Interviewer: The target is glutaredoxin from Pseudomonadota: MTGVVIYSSDWCPYCMRAKQLLASKGVDYEEIRVDGEPAIRAEMTRKAGRTSVPQIWIGSTHVGGCDDLYALERAGKLDALLQNPA

The starting minibinder is: SLTRLDRAIIAELARILDRLIDTLRRRLARPGADKEEESSILSQRMGREVKRVARRHGASRASERRVAAVMRARWQARVEALDKEQ

Modelled complex:
Amino acid sequence: MTGVVIYSSDWCPYCMRAKQLLASKGVDYEEIRVDGEPAIRAEMTRKAGRTSVPQIWIGSTHVGGCDDLYALERAGKLDALLQNPA
Amino acid sequence: SLTRLDRAIIAELARILDRLIDTLRRRLARPGADKEEESSILSQRMGREVKRVARRHGASRASERRVAAVMRARWQARVEALDKEQ
């Protein structure tokens, strides 16, 4: 299974929405919670170049946040990325 | 199912939810607003308000969980609706 990682927090509607899309694809993603974890949020920010959650990786590819994930789906590119990650 | 106490707590939280949605709408109207970041900030505040109000009413942990589930679903729906206005 492709390594899918999502950084998330509680009470995060965009995180819930992103996870819904990943779940609809049958993806077994790893969730990393940033709640009360400034070091984890700092590392996410360093890796993503963004401070907001969610942040999603598929394999080594940084997808971005929720809107970026849904943009891939709308363009018909998400399934291929999940099957053939970099 | 929801108890009478659960419904009373939810009614109070509905007013707070409306205020936070209004605040979020105003922040998103700013040029260059980061919608996922602004949503994350206000979503955390909504979650804290749910705990505060439930505890002020002396709610059990089970009651707090039921109320939180209702309010989280409403918050999600309202944020999604706000996103579609953009």
């Amino acid at each position: 299974m492709t390594g899918v990682v999502i950084y998330s927090s509680d009470w995060c509607p965009y995180c819930m929405r992103a996870k819904q899309l990943l779940a609809s694809k049958g993806v077994d993603y790893e969730e990393i919670r940033v709640d009360g974890e400034p070091a984890i949020r700092a590392e996410m920010t360093r890796k993503a170049g963004r401070t907001s959650v969610p942040q999603i990786w598929i394999g080594s590819t940084h997808v971005g946040g929720c809107d970026d994930l849904y943009a891939l789906e709308r363009a018909g590119k998400l399934d291929a990325l999940l099957q053939n990650p970099a | 199912s929801l108890t009478r106490l659960d419904r009373a707590i939810i009614a109070e939280l509905a007013r707070i939810l409306d205020r936070l949605i209004d605040t979020l709408r105003r922040r998103l109207a700013r040029p260059g607003a980061d919608k996922e970041e602004e949503s994350s900030i206000l979503s955390q505040r909504m979650g804290r308000e749910v705990k505060r109000v439930a505890r002020r009413h002396g709610a059990s942990r089970a009651s707090e969980r039921r109320v939180a589930a209702v309010m989280r679903a409403r918050w999600q729906a309202r944020v999604e609706a706000l996103d579609k206005e953009q």

All structures and binding effects discussed here are computed predictions, not measurements.

If the binder takes E36D and D83Y, would you call it stronger or weaker?

Designer: Far weaker, by prediction. In the starting design, our first parent, E36 hydrogen-bonds to the backbone of target C66 and D67, and D83 to target Y14. The shorter aspartate may not reach that backbone, but the variant has no reliable bound structure to check.

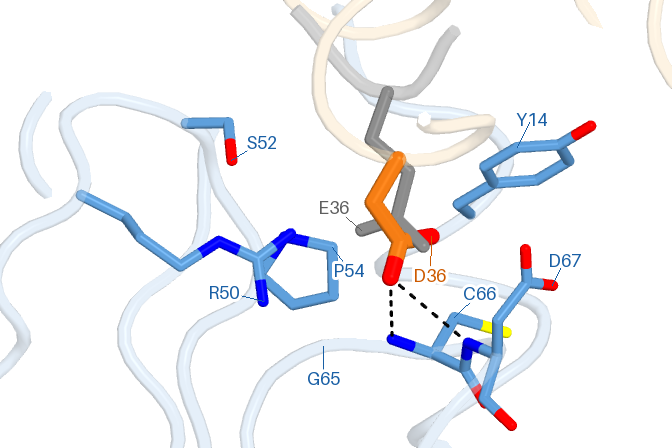
E36D near target Y14, C66 and D67, with the old side chain gray, the new one orange and target residues blue. Each close-up shows one of several predicted models, with close polar atoms joined by dashes; the text goes by what most predictions agree on, which may be fewer bonds.

Interviewer: What would you expect E36Q, E37W and S40R to do to binding?

Designer: Probably weaken it greatly. Again the binder cannot be placed with confidence. Its E37 only grazes target T51 and S52, and its S40 target V53, so bulky replacements may crowd that loop just as position 36 loses its charge.

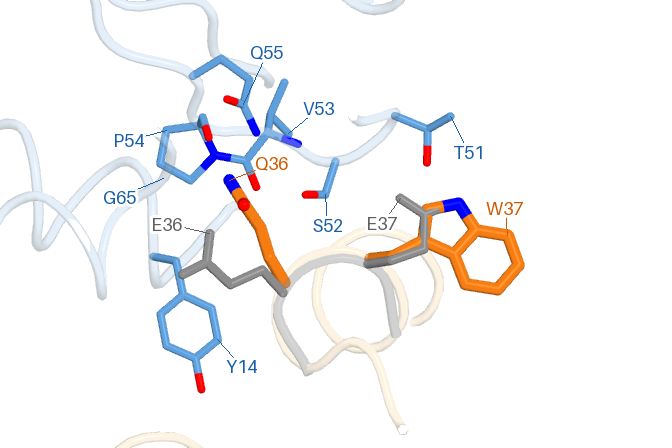
E36Q and E37W laid onto the parent's pose, near target Y14, T51 and S52.

Interviewer: Are E36N, Q44H and E80V harmful or helpful?

Designer: Harmful, the prediction says. N36 loses the backbone hydrogen bonds, V80 gives up a salt bridge to target R17, and binder S39 slips off target Y14. Position 44 makes no lasting contact either way, so I suspect the other two substitutions.

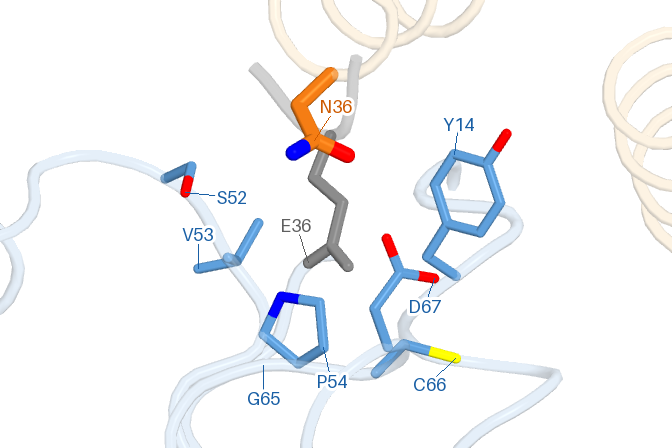
E36N beside target Y14, C66 and D67.

Interviewer: After K35R, does the binder hold the target more or less avidly?

Designer: Neither; predicted binding is about the same. Arginine, like lysine, lies against target Y14 and pairs with target D67. Its added hydrogen bond to that tyrosine brings no evident benefit, so the parent keeps lysine.

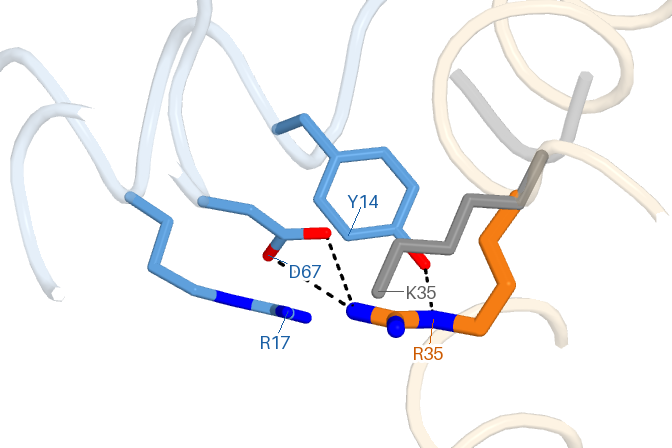
K35R with target Y14, R17 and D67.

Interviewer: True or false: K35V, E36W and S39E would cost some binding.

Designer: True, and the predicted loss is large. All three original residues rest on target Y14. No dependable pose emerges, so I can only infer that removing the lysine's salt bridge and forcing in a tryptophan disrupts this patch.

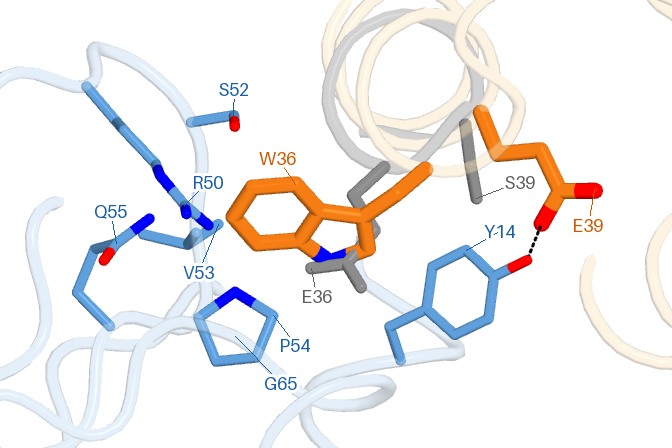
E36W and S39E near target Y14, V53 and G65.

Interviewer: Would E80L make a stronger or weaker binder?

Designer: Stronger, as modelled. This helix 3 position trades its salt bridge with target R17 for packing against target P13 and Y14, although binder W75 loses touch with that proline. Covering those rings with a nonpolar side chain seems worth more than the charge pair. This variant becomes the parent.

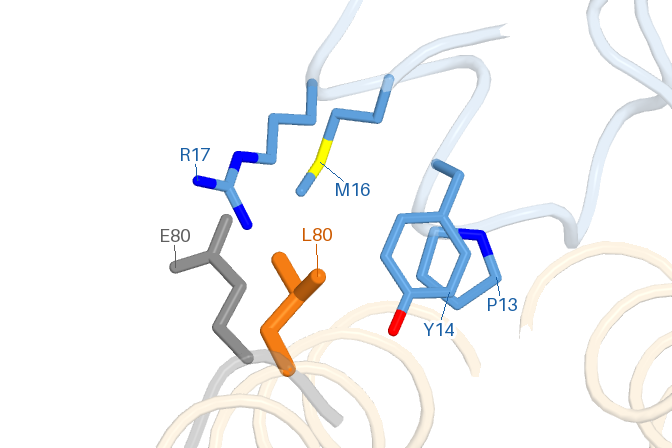
E80L among target P13, Y14, M16 and R17.

Interviewer: What do you expect from L80Y, if anything?

Designer: Probably weaker binding, going by the prediction. Tyrosine hydrogen-bonds to the backbone of target P13 and reaches target R17, but leaves target Y14, while binder Q76 loses target M16. Leucine's smaller, nonpolar shape may simply fit better.

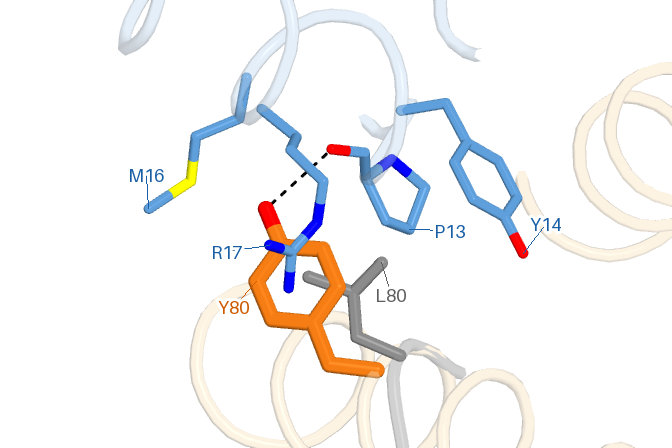
L80Y with target P13, Y14 and R17.

Interviewer: Do K35D, E37R and R72V help or harm?

Designer: They harm predicted binding. The salt bridges from K35 to target D67 and from R72 to target D10 disappear, as do E37's hydrogen bonds to target T51 and S52. With so many polar contacts going together, I can't single out a cause.

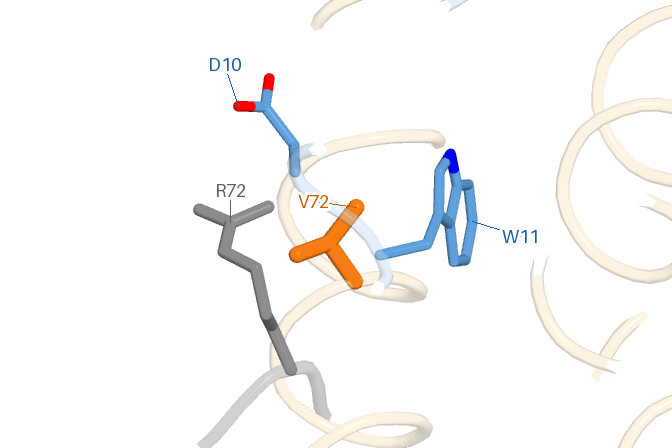
R72V beside target D10 and W11.

Interviewer: With K35L and E37Y, is binding more or less avid?

Designer: More avid in the prediction, and both substitutions carry forward. L35 stays against target Y14 without the salt bridge, and Y37 rests on target S52 without the glutamate's hydrogen bonds. Elsewhere, binder S43 meets target C12 and binder Q44 meets target R41, but other packing is lost. The contacts don't clearly explain the gain.

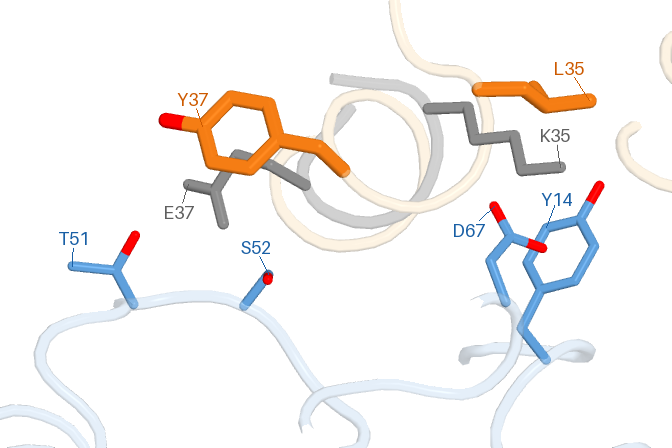
E37Y and K35L with target Y14, T51, S52 and D67.

Interviewer: True or false: E36V, M46W and M71I would sacrifice binding.

Designer: True, a great deal of it, as computed. W46 and I71 still touch target W11. Valine keeps contact with target Y14 but has no side-chain oxygen to accept the backbone hydrogen bonds, and binder Y37 and S40 both leave target S52. That suggests helix 2 is less well seated.

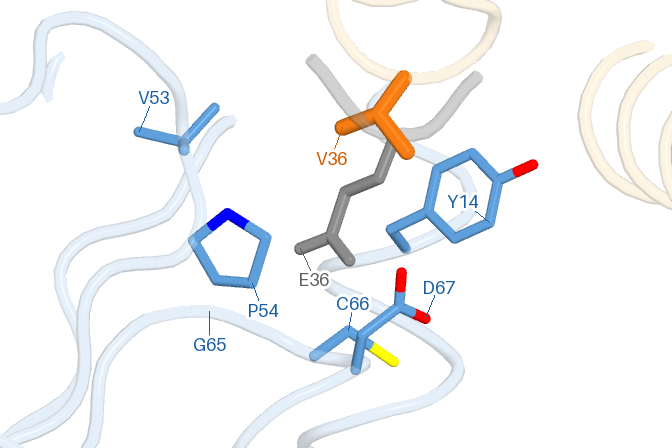
E36V near target Y14, C66 and D67.

Interviewer: Would you call the binder stronger or weaker with E36L and A68K?

Designer: Much weaker, by prediction. K68 and binder R72 both gain salt bridges to target D10, yet leucine loses the same backbone bonds as valine. New charge pairs elsewhere apparently cannot make up for that.

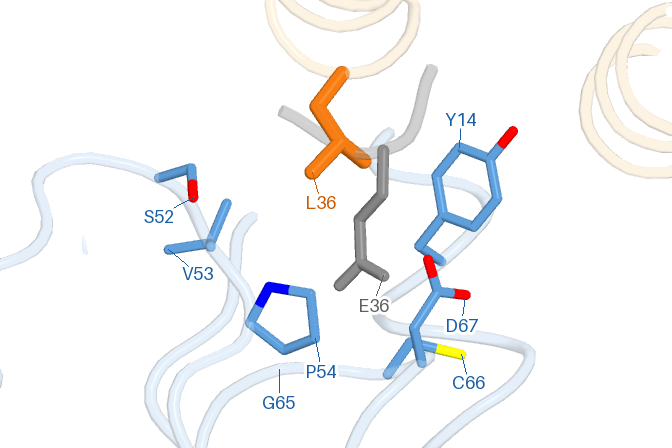
E36L near target Y14, S52, C66 and D67.

Interviewer: How would you expect L35K, S40D and Q76F to affect binding?

Designer: They are predicted to strengthen it, giving a new parent. K35 recovers the salt bridge to target D67. D40 keeps serine's hydrogen bond to the backbone of target V53 and adds a salt bridge to target R41. F76 gives up a backbone bond to target D10 but spreads across target W11, C12, P13 and M16, a largely nonpolar surface suited to an aromatic ring. Any of the three could contribute.

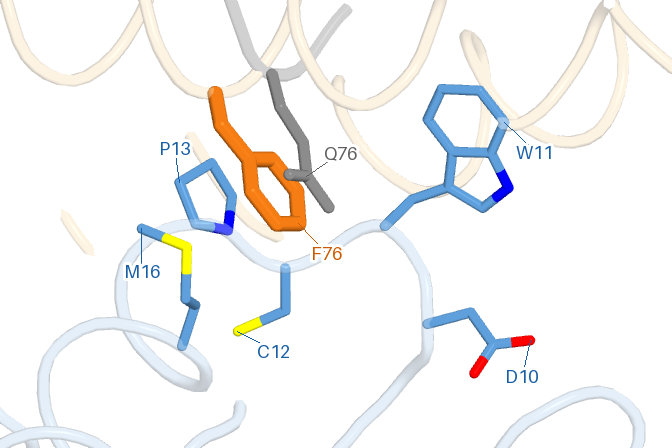
Q76F with target W11, C12, P13 and M16.

Interviewer: Is the combination of E36F, V50T and L80Q harmful or helpful?

Designer: Harmful, as modelled. F36 touches target Y14 and D67 without the backbone bonds, and binder K35 loses both of those partners. Q80 abandons leucine's packing on target P13 and Y14, while T50 stays on target W11. Positions 36 and 80 are the likelier causes.

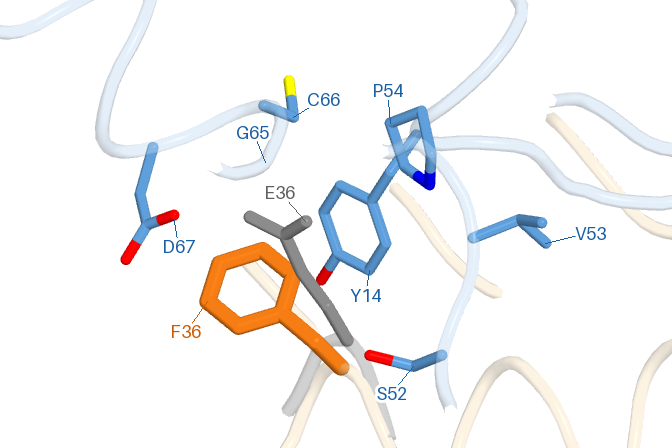
E36F beside target Y14, G65 and D67.

Interviewer: After F76Y, does it bind more or less avidly?

Designer: Apparently neither; computed binding looks about unchanged. The ring covers the same target residues, and tyrosine adds a hydrogen bond to the backbone of target D10. The shared ring seems to be what counts, and F76 stays.

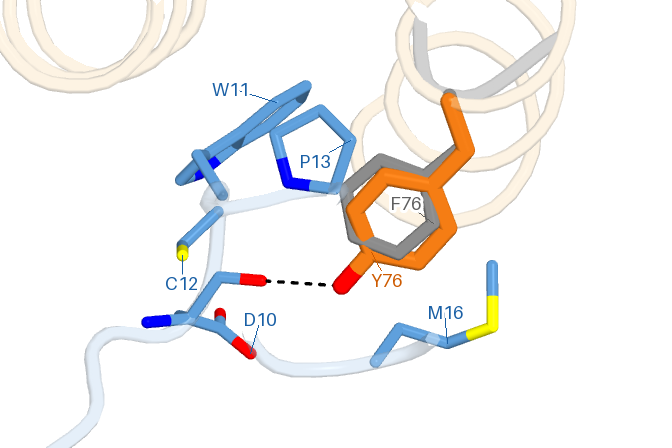
F76Y with target D10, W11, P13 and M16.

Interviewer: True or false: S43D, M71S and R72K would cost binding.

Designer: False; predicted binding is roughly retained. D43 loses serine's bond to the backbone of target W11 but touches target C12, and K72 pairs with target D10. All three positions still contact the tryptophan. Gains and losses may cancel, and the parent stands.

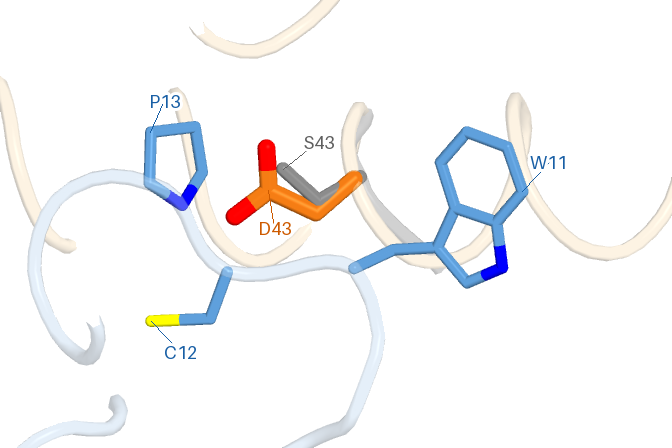
S43D beside target W11, C12 and P13.

Interviewer: If R72Y, L80W and D83M are made, is the result stronger or weaker?

Designer: Weaker, the prediction says. Y72 gains a backbone bond to target D10, and W80 extends to target R17. But M83 loses aspartate's hydrogen bond to target Y14 and its salt bridge to that arginine. This loss, or too much bulk at 80, may outweigh the additions.

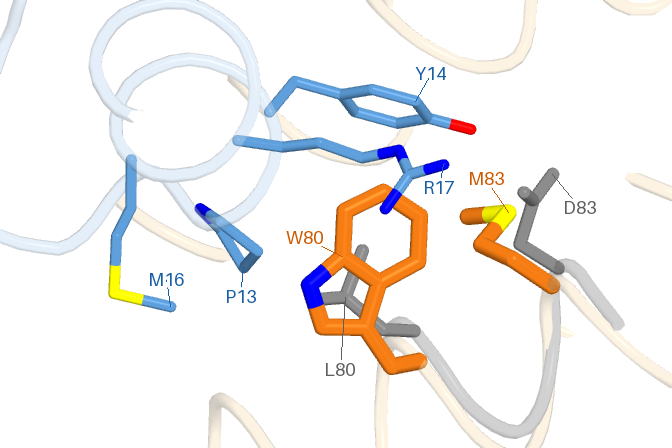
L80W and D83M with target P13, Y14 and R17.

Interviewer: What should E36R and M71E do to binding strength?

Designer: I'd expect them to weaken it. E36 sits near the negative target D67, and arginine turns that apparent mismatch into a salt bridge. However, the backbone bonds vanish, and binder K35 loses its own bridge to that aspartate. E71 also puts a charge against target W11, which may add to the cost.

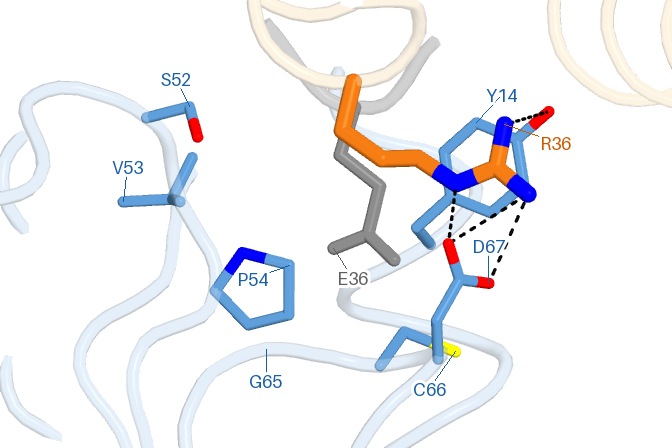
E36R near target Y14, C66 and D67.

Interviewer: Are E36Y, V50N and W75Y helpful or harmful?

Designer: Very harmful, by prediction. Y36 hydrogen-bonds to target D67 but no longer to the backbone of target C66, while N50 and Y75 keep their predecessors' partners. Binder D40 loses its bond to target V53, and binder D83 its bridge to target R17. The large ring may unsettle the fit, though the contacts only partly explain so steep a drop.

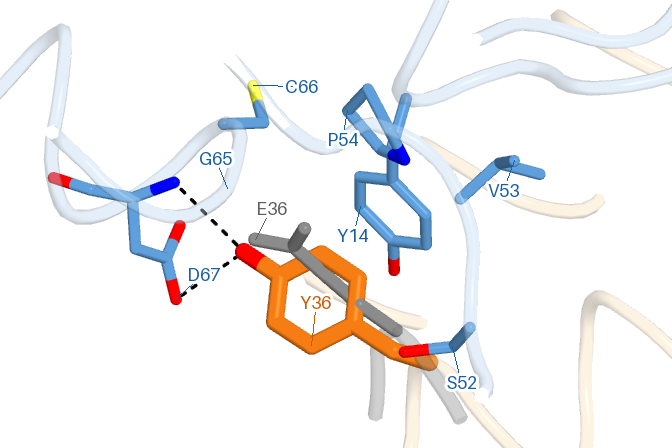
E36Y with target Y14, V53, C66 and D67.

Interviewer: Which design comes out best overall?

Designer: The one carrying E37Y, S40D, Q76F and E80L, with position 35 back at lysine. Its interface is confidently modelled, and it is predicted to bind far better than the start: SLTRLDRAIIAELARILDRLIDTLRRRLARPGADKEYESDILSQRMGREVKRVARRHGASRASERRVAAVMRARWFARVLALDKEQ

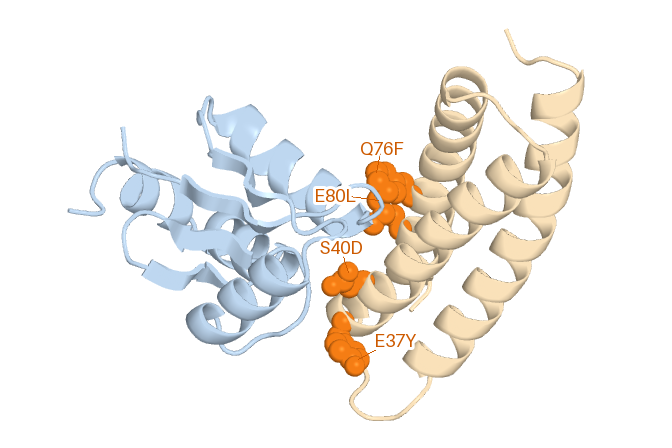
The whole final complex, with the target pale blue, the binder pale orange and side chains that differ from the start as orange spheres.

Interviewer: What does this target want from a binder?

Designer: On binder helix 2, the predictions favor glutamate at 36, reaching the backbone of target C66 and D67 despite the nearby negative charge. Every variant replacing it fares worse, though each also carries other substitutions. Tyrosine at 37 and aspartate at 40 suit the target loop around S52, with support only from combined changes. Position 35 is more forgiving, with lysine, arginine or leucine lying against target Y14.

On helix 3, they favor phenylalanine or tyrosine at 76, over the target's W11 to M16 patch, and leucine at 80, against target P13 and Y14. The best design also keeps D83 bonded to target Y14 and R17, and surrounds target W11 with binder S43, M46, V50, M71, R72 and W75.

They argue against replacing E36, against polar or large aromatic side chains at 80, and against stripping several polar contacts at once. An extra hydrogen bond or salt bridge does not by itself mean better predicted binding.